# Mutating a nanobody against ferredoxin:thioredoxin reductase

Target, ferredoxin:thioredoxin reductase: MNGIEEARRFVERVARRRGWAINPDERFVSFLVEGLARQRDRHGYYLCPCRESWEDREKDRDVVCPCVYAEADIAEYGQCFCGLFFSREAAREGREARSIPERRPPERCP

Starting nanobody (VHH), numbered sequentially: QVQLVETGGGLVQPGGSLRLSCTASGFSFPLGIMTWYRQAPGKQRELVAVIFVFIDERNYTDSVRGRFTISRDNTKNMVYLQMNSLKPEDTAVYYCNVFLSQSWGQGTQVTVSS

In silico complex, binder last:
């Protein structure tokens, strides 16, 4: 099992456990999954590929996938920050991922 | 508020090269993903290349892999697309985008024809 397949199964497991949909744009999802796989190779955990990080597990625990902001972002915007996870309603409606405001507090950012 | 300006397009013969540039301005959010899209006449806009800025990873759609290279200038908010071995099917308007912005520039026309 290669690291990309492992990361995809992780993403699918997260979506199933949380009751979320995965972004239906398969090409975009594939790019994000590869980013997660690369982060796991570098750090040993699925650190967010879309945010700047401390590269320190304790300082970055809020942005290890699924980030702690994902539930609130999905509830408010129908999607998480990176556009990987959608609410089931947003996915059914065919919504496209878009830029949403950063919920990570500035003091937590590098 | 985000403004994107694409340049570098033109008319080129098959096998030729072009380098596209994108200047992004008017944003105050971290730029974690920069992309190039293209839209041929009568077709939907398609993702061509992506760079994950903070991990320096790049990826491409299969039809351009090995021929196109996405890059950025780390000291400026500029994104580039180096296009080599151009083919007639690469004819399109090319657009850059930053982190899933819903703002789009005018694009830059690339025409590959004998």

All structures and outcomes here are computed predictions rather than experimental measurements.

## L100->G and Q102->G

The CDR3 mutations L100->G and Q102->G rank lower than the starting sequence. L100 lies against target F28, A97 and R98 and shares a backbone hydrogen bond with target S99, while Q102 touches R98. The variant cannot be placed reliably, perhaps because paired glycines remove packing and loosen the loop.

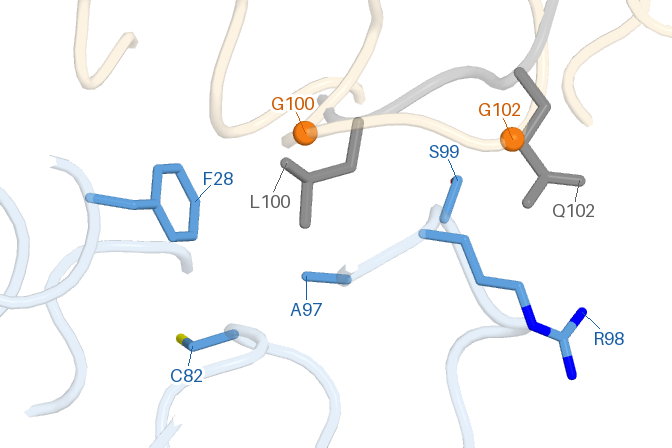
L100->G and Q102->G near target F28, R98 and S99, with old side chains gray, new ones orange and target residues blue. These views use one predicted model apiece and draw its polar contacts as dashes; the discussion ignores those that don't recur across predictions.

## F54->V

F54->V, in CDR2, is expected to give a much weaker binder. The phenylalanine spans target C50, R51 and E52, a reach valine probably cannot match, and no dependable pose emerges.

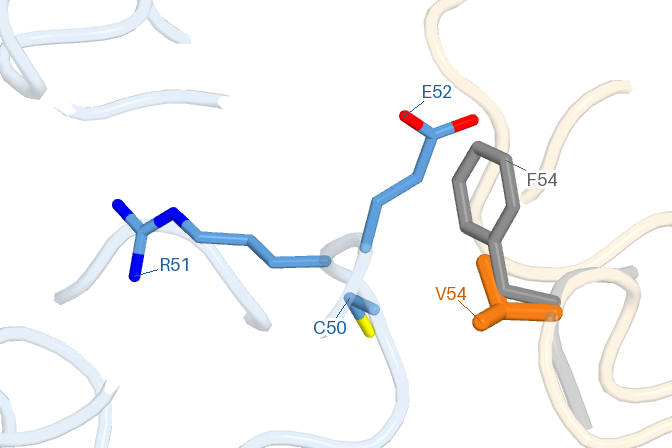
F54->V beside target C50, R51 and E52.

## F29->H

The CDR1 mutation F29->H ranks higher and becomes the parent sequence. F29 has no consistent partner, and histidine only grazes target S99. A salt bridge appears between framework E46 and target R27, but the local contacts do little to explain the gain.

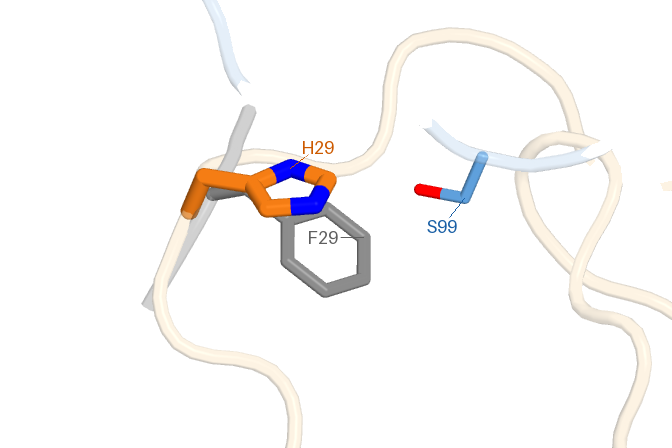
F29->H near target S99.

## L100->Y and Q102->R

With L100->Y and Q102->R, the predicted effect is negative. Tyrosine keeps leucine's packing partners and adds target C82 and G83, trading the backbone bond with S99 for a hydrogen bond to the C82 backbone. R102 brings positive charge close to target R98, and binder E46 loses its salt bridge. Repulsion may outweigh the extra packing.

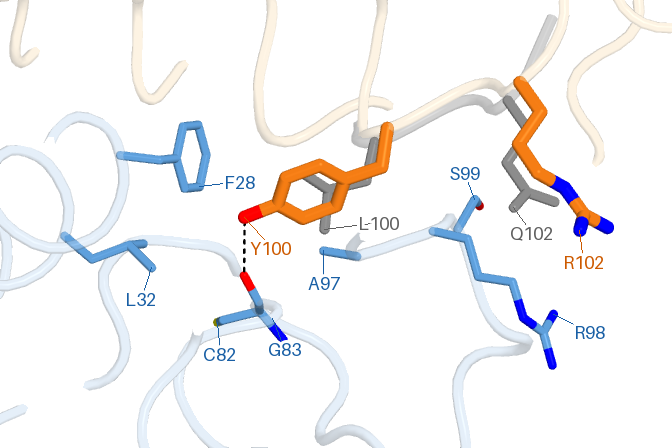
L100->Y and Q102->R near target F28, C82, G83 and R98.

## F54->L and F99->L

Combining F54->L with F99->L is far inferior by the score. Both rings normally touch target C50, with F54 extending to R51 and E52 and CDR3's F99 to target F81. With leucines the pose is uncertain, suggesting that hydrophobicity alone cannot replace at least one of these rings.

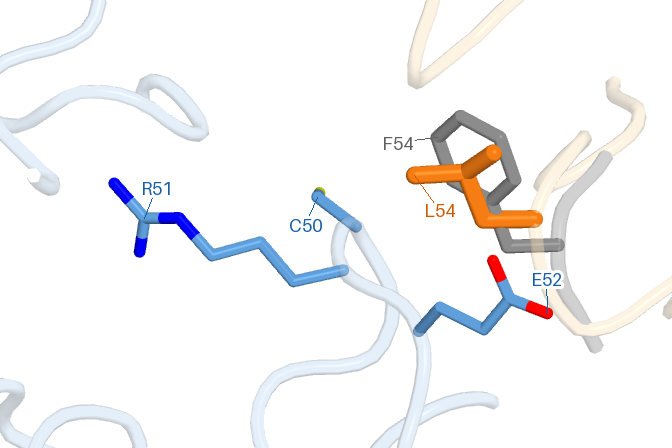
F54->L beside target C50, R51 and E52.

## I33->V and F99->D

The variant carrying I33->V and F99->D ranks lower. In CDR1, valine preserves isoleucine's contact with target C50. Aspartate, however, gives up the ring's contacts with target C50 and F81 and merely brushes S99. A carboxylate beside this nonpolar patch is the likelier problem.

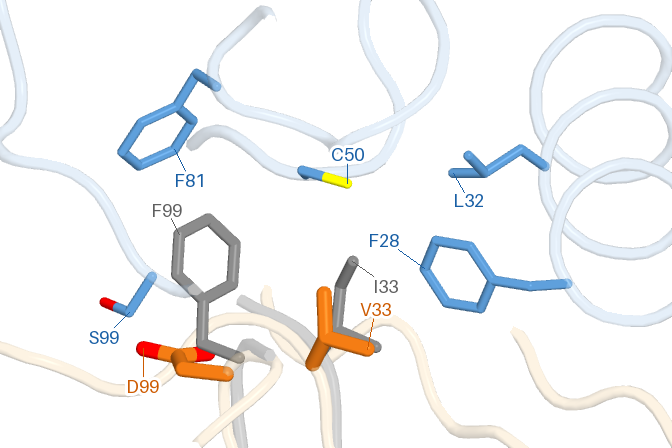
I33->V and F99->D near target C50, F81 and S99.

## F54->E and L100->Y

F54->E with L100->Y has a strongly negative predicted effect. Glutamate replaces the ring beside acidic target E52, while tyrosine replaces the leucine against target F28, A97 and R98. Repulsion is plausible, but without a trustworthy pose the contacts cannot settle it.

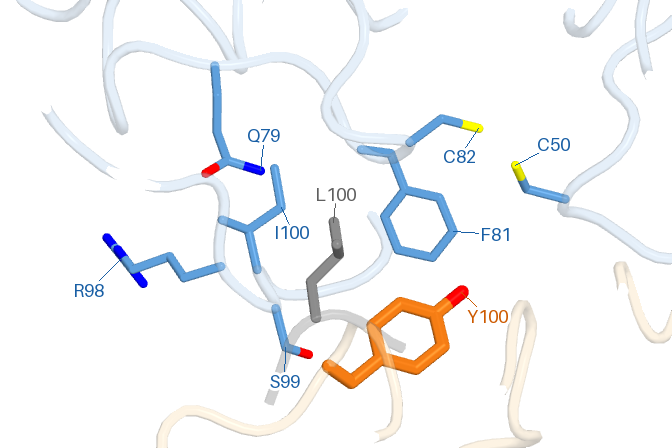
L100->Y near target F81, C82 and S99, with the variant overlaid on the earlier design's pose.

## E57->L and R58->A

The CDR2 pair E57->L and R58->A is superior by the score and is carried forward. E57 forms a salt bridge with target R38, whereas leucine rests against both R38 and E34. Position 58 has no steady contact either way. Covering the aliphatic parts of these helical side chains, with no acid near E34, may be worth more than the salt bridge, though neither mutation is tested alone. The gain survives lost contacts from binder E46, L47 and F99.

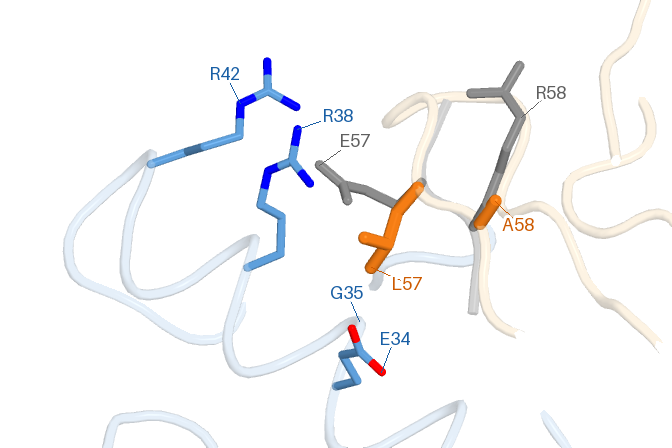
E57->L and R58->A near target E34 and R38.

## L100->G

On its own, L100->G is expected to weaken binding. Leucine's packing against target F28, A97 and R98 and the backbone bond with S99 give way to glancing contacts. Binder F99 picks up target G83 and A97, apparently too little to compensate.

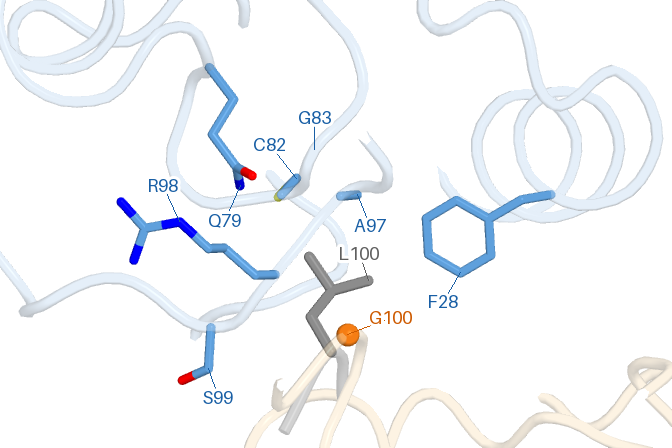
L100->G near target F28, A97, R98 and S99.

## I33->L and F52->L

I33->L with F52->L ranks higher, giving a new parent sequence. Position 33 moves from target C50 to F28. In CDR2, L52 retains target F31, P49 and C50 but releases L32 and G35. Binder I55, L57 and F99 gain contacts with target G35, F31 and C50, respectively, while binder N59 loses its hydrogen bond to E34. The pair may let neighboring residues settle better against the helix.

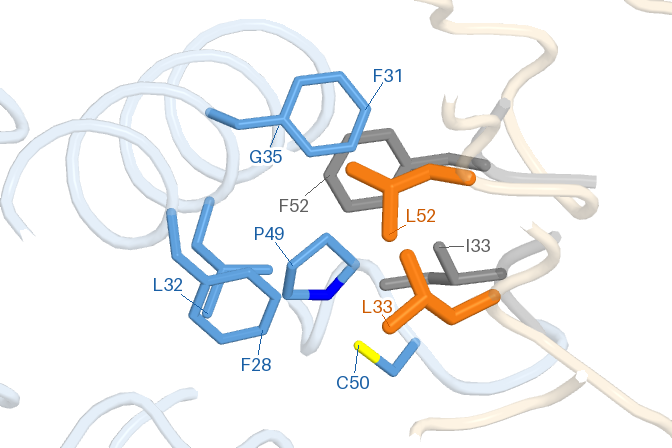
I33->L and F52->L near target F28, F31, P49 and C50.

## I55->V

The CDR2 mutation I55->V ranks about level, so the parent sequence stays. Valine keeps target R38 and Q39, exchanges G35 for P49, and adds a backbone hydrogen bond to R42 alongside the one to R38. The backbones of binder F54 and D56 also engage these arginines, without a net benefit.

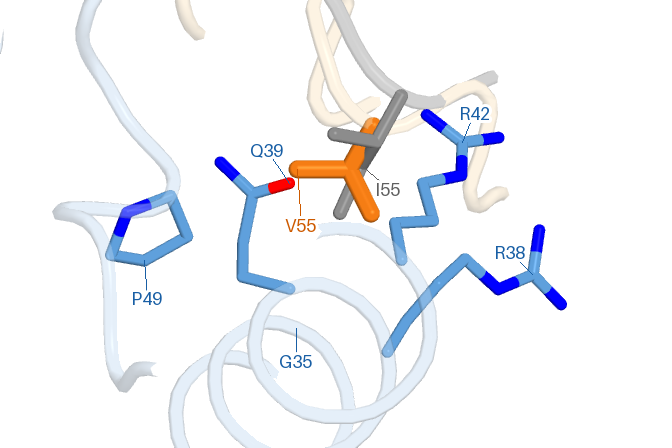
I55->V near target R38, Q39 and R42.

## L52->W and I55->E

Together, L52->W and I55->E are expected to make a far weaker binder. Tryptophan exchanges target C50 for G35. Glutamate leaves target G35 and R38, forming a hydrogen bond to Q39 and a salt bridge with R42. The pose shifts, and binder L57 loses target F31 and E34. The bulky indole may displace the loop, at a cost the new polar contacts do not repay.

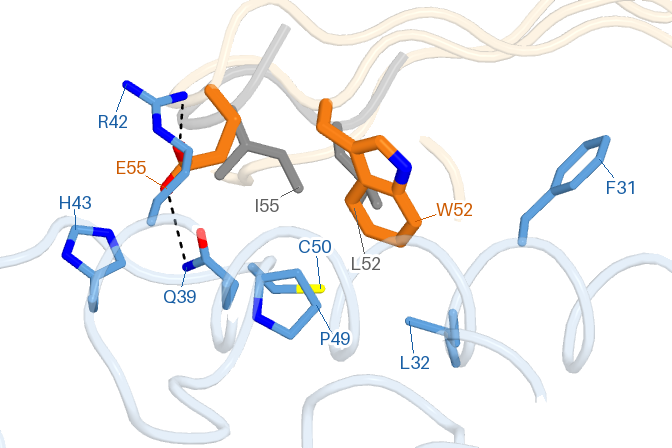
L52->W and I55->E near target F31, Q39, R42 and P49.

## L52->M and F54->D

L52->M with F54->D ranks much lower. Methionine loses target C50 but gains L32 and G35. Aspartate retains only E52 of the ring's partners and sits close to target E55. Lost packing and an acid among acids make position 54 the more likely cause.

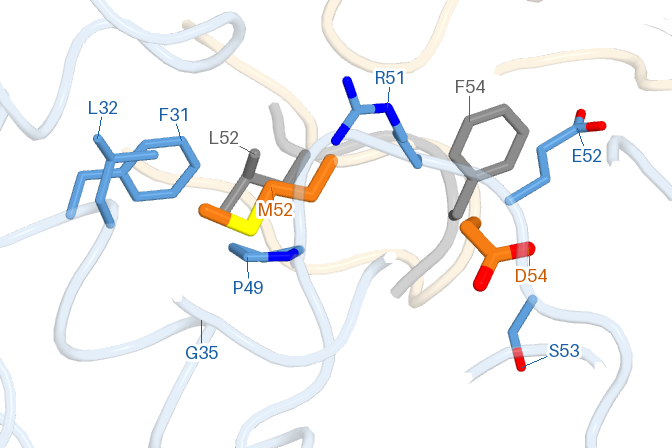
L52->M and F54->D near target F31, P49, R51 and E52.

## G32->W and L100->V

The predicted effect of G32->W with L100->V is roughly neutral, and neither is kept. In CDR1, glycine only skims target C50, while tryptophan covers C50, F81 and C82. Valine gives up leucine's packing and the backbone bond with target S99, just reaching A97. Binder F99 moves from C50 toward F28 and A97. Gains and losses may cancel.

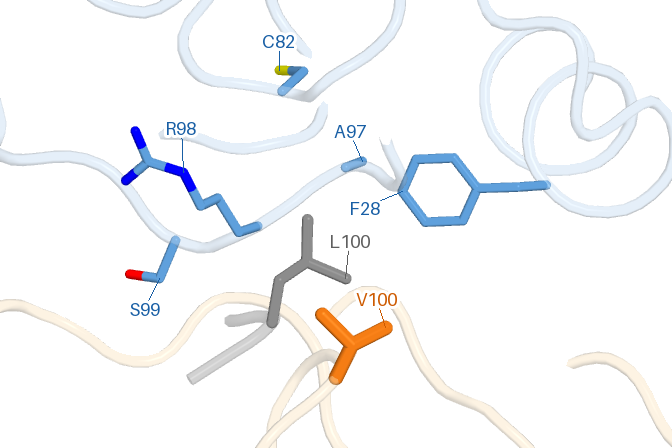
L100->V near target F28, A97 and S99.

## F54->L and L100->M

The combination of F54->L and L100->M is inferior by the score. L54 holds target R51 and E52 but misses C50. Methionine makes only marginal contact with target C82, R98 and S99, and the backbone bond with S99 passes to binder F99. Both sites lose packing, so either could contribute.

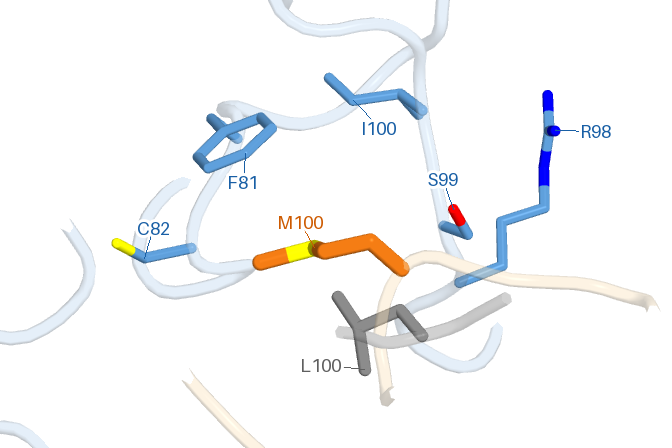
L100->M near target C82, R98 and S99, with the old binder overlaid on the new pose.

## F54->V and I55->V

F54->V with I55->V ranks lower. V54 touches target R51 and E52 but loses C50, and V55 loses G35. New backbone hydrogen bonds to the target's arginines do not rescue the variant. Since I55->V alone is neutral, removing the ring is the probable cause.

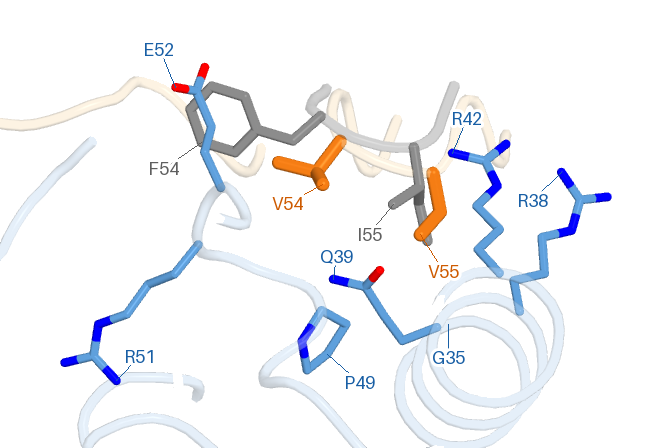
F54->V and I55->V near target R38, R42, R51 and E52.

## F54->D

F54->D alone has a large negative predicted effect. Aspartate gains a backbone hydrogen bond to target R42, but abandons C50 and R51 while remaining against E52. This mutation is enough for a severe drop, consistent with a site that prefers a broad, uncharged ring.

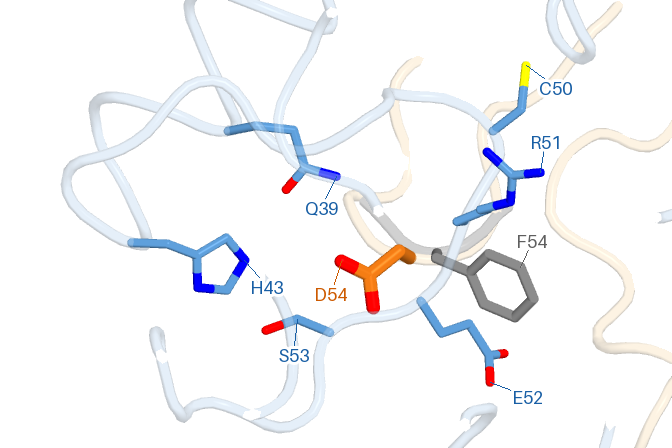
F54->D near target C50, R51 and E52.

## L31->R and L100->G

L31->R with L100->G is expected to be a stronger binder and is adopted. In CDR1, L31 has no steady partner, whereas arginine lies against target F81 and hydrogen-bonds to S99 and the backbone of target I100. G100 sheds leucine's packing but keeps the backbone bond with S99, and binder F99 moves from target C50 and F81 to F28. Because L100->G alone ranks lower on an earlier parent, arginine probably supplies the gain, perhaps using room that glycine leaves, though it is never tested separately.

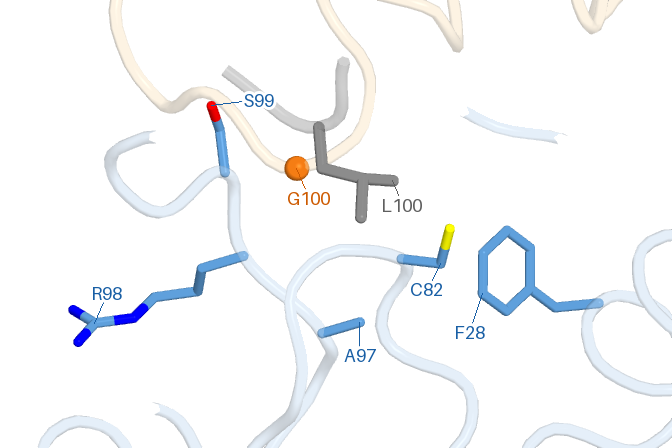
L100->G near target F28, R98 and S99.

## The final design and what the target wants

The best design overall ranks far higher than the start and has a confidently predicted interface. It carries F29->H, L31->R, I33->L, F52->L, E57->L, R58->A and L100->G.

Final sequence: QVQLVETGGGLVQPGGSLRLSCTASGFSHPRGLMTWYRQAPGKQRELVAVILVFIDLANYTDSVRGRFTISRDNTKNMVYLQMNSLKPEDTAVYYCNVFGSQSWGQGTQVTVSS

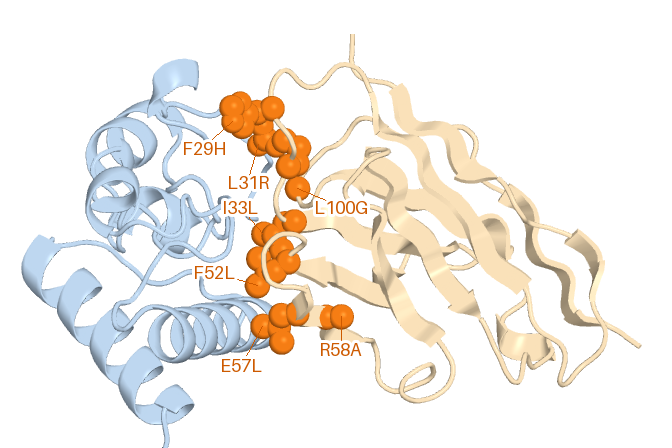
The final complex, with the target pale blue, the binder pale orange and mutated side chains as orange spheres.

The predictions favor a largely hydrophobic CDR2. Binder F54 is the clearest requirement, covering target C50, R51 and E52, and every variant that replaces it ranks lower. Binder V50, L52, L57 and N59 gather around target F31, with leucine suiting both 52 and 57. Position 55 accepts isoleucine or valine, its backbone bonding to target R38.

In CDR1 and CDR3, the predictions favor L33 and an aromatic F99 against target F28, together with hydrogen bonds to the target loop around S99 from R31 and the backbone of position 100. Glycine there is favored only alongside R31; otherwise leucine is the safer choice. H29 ends up against target P106 and C109.

The changes to avoid are smaller or acidic residues at 54 and, less certainly because they come in pairs, aspartate at 99, arginine at 102, and tryptophan at 52 with glutamate at 55. On this surface, an added salt bridge or hydrogen bond is seldom predicted to make up for lost packing in CDR2.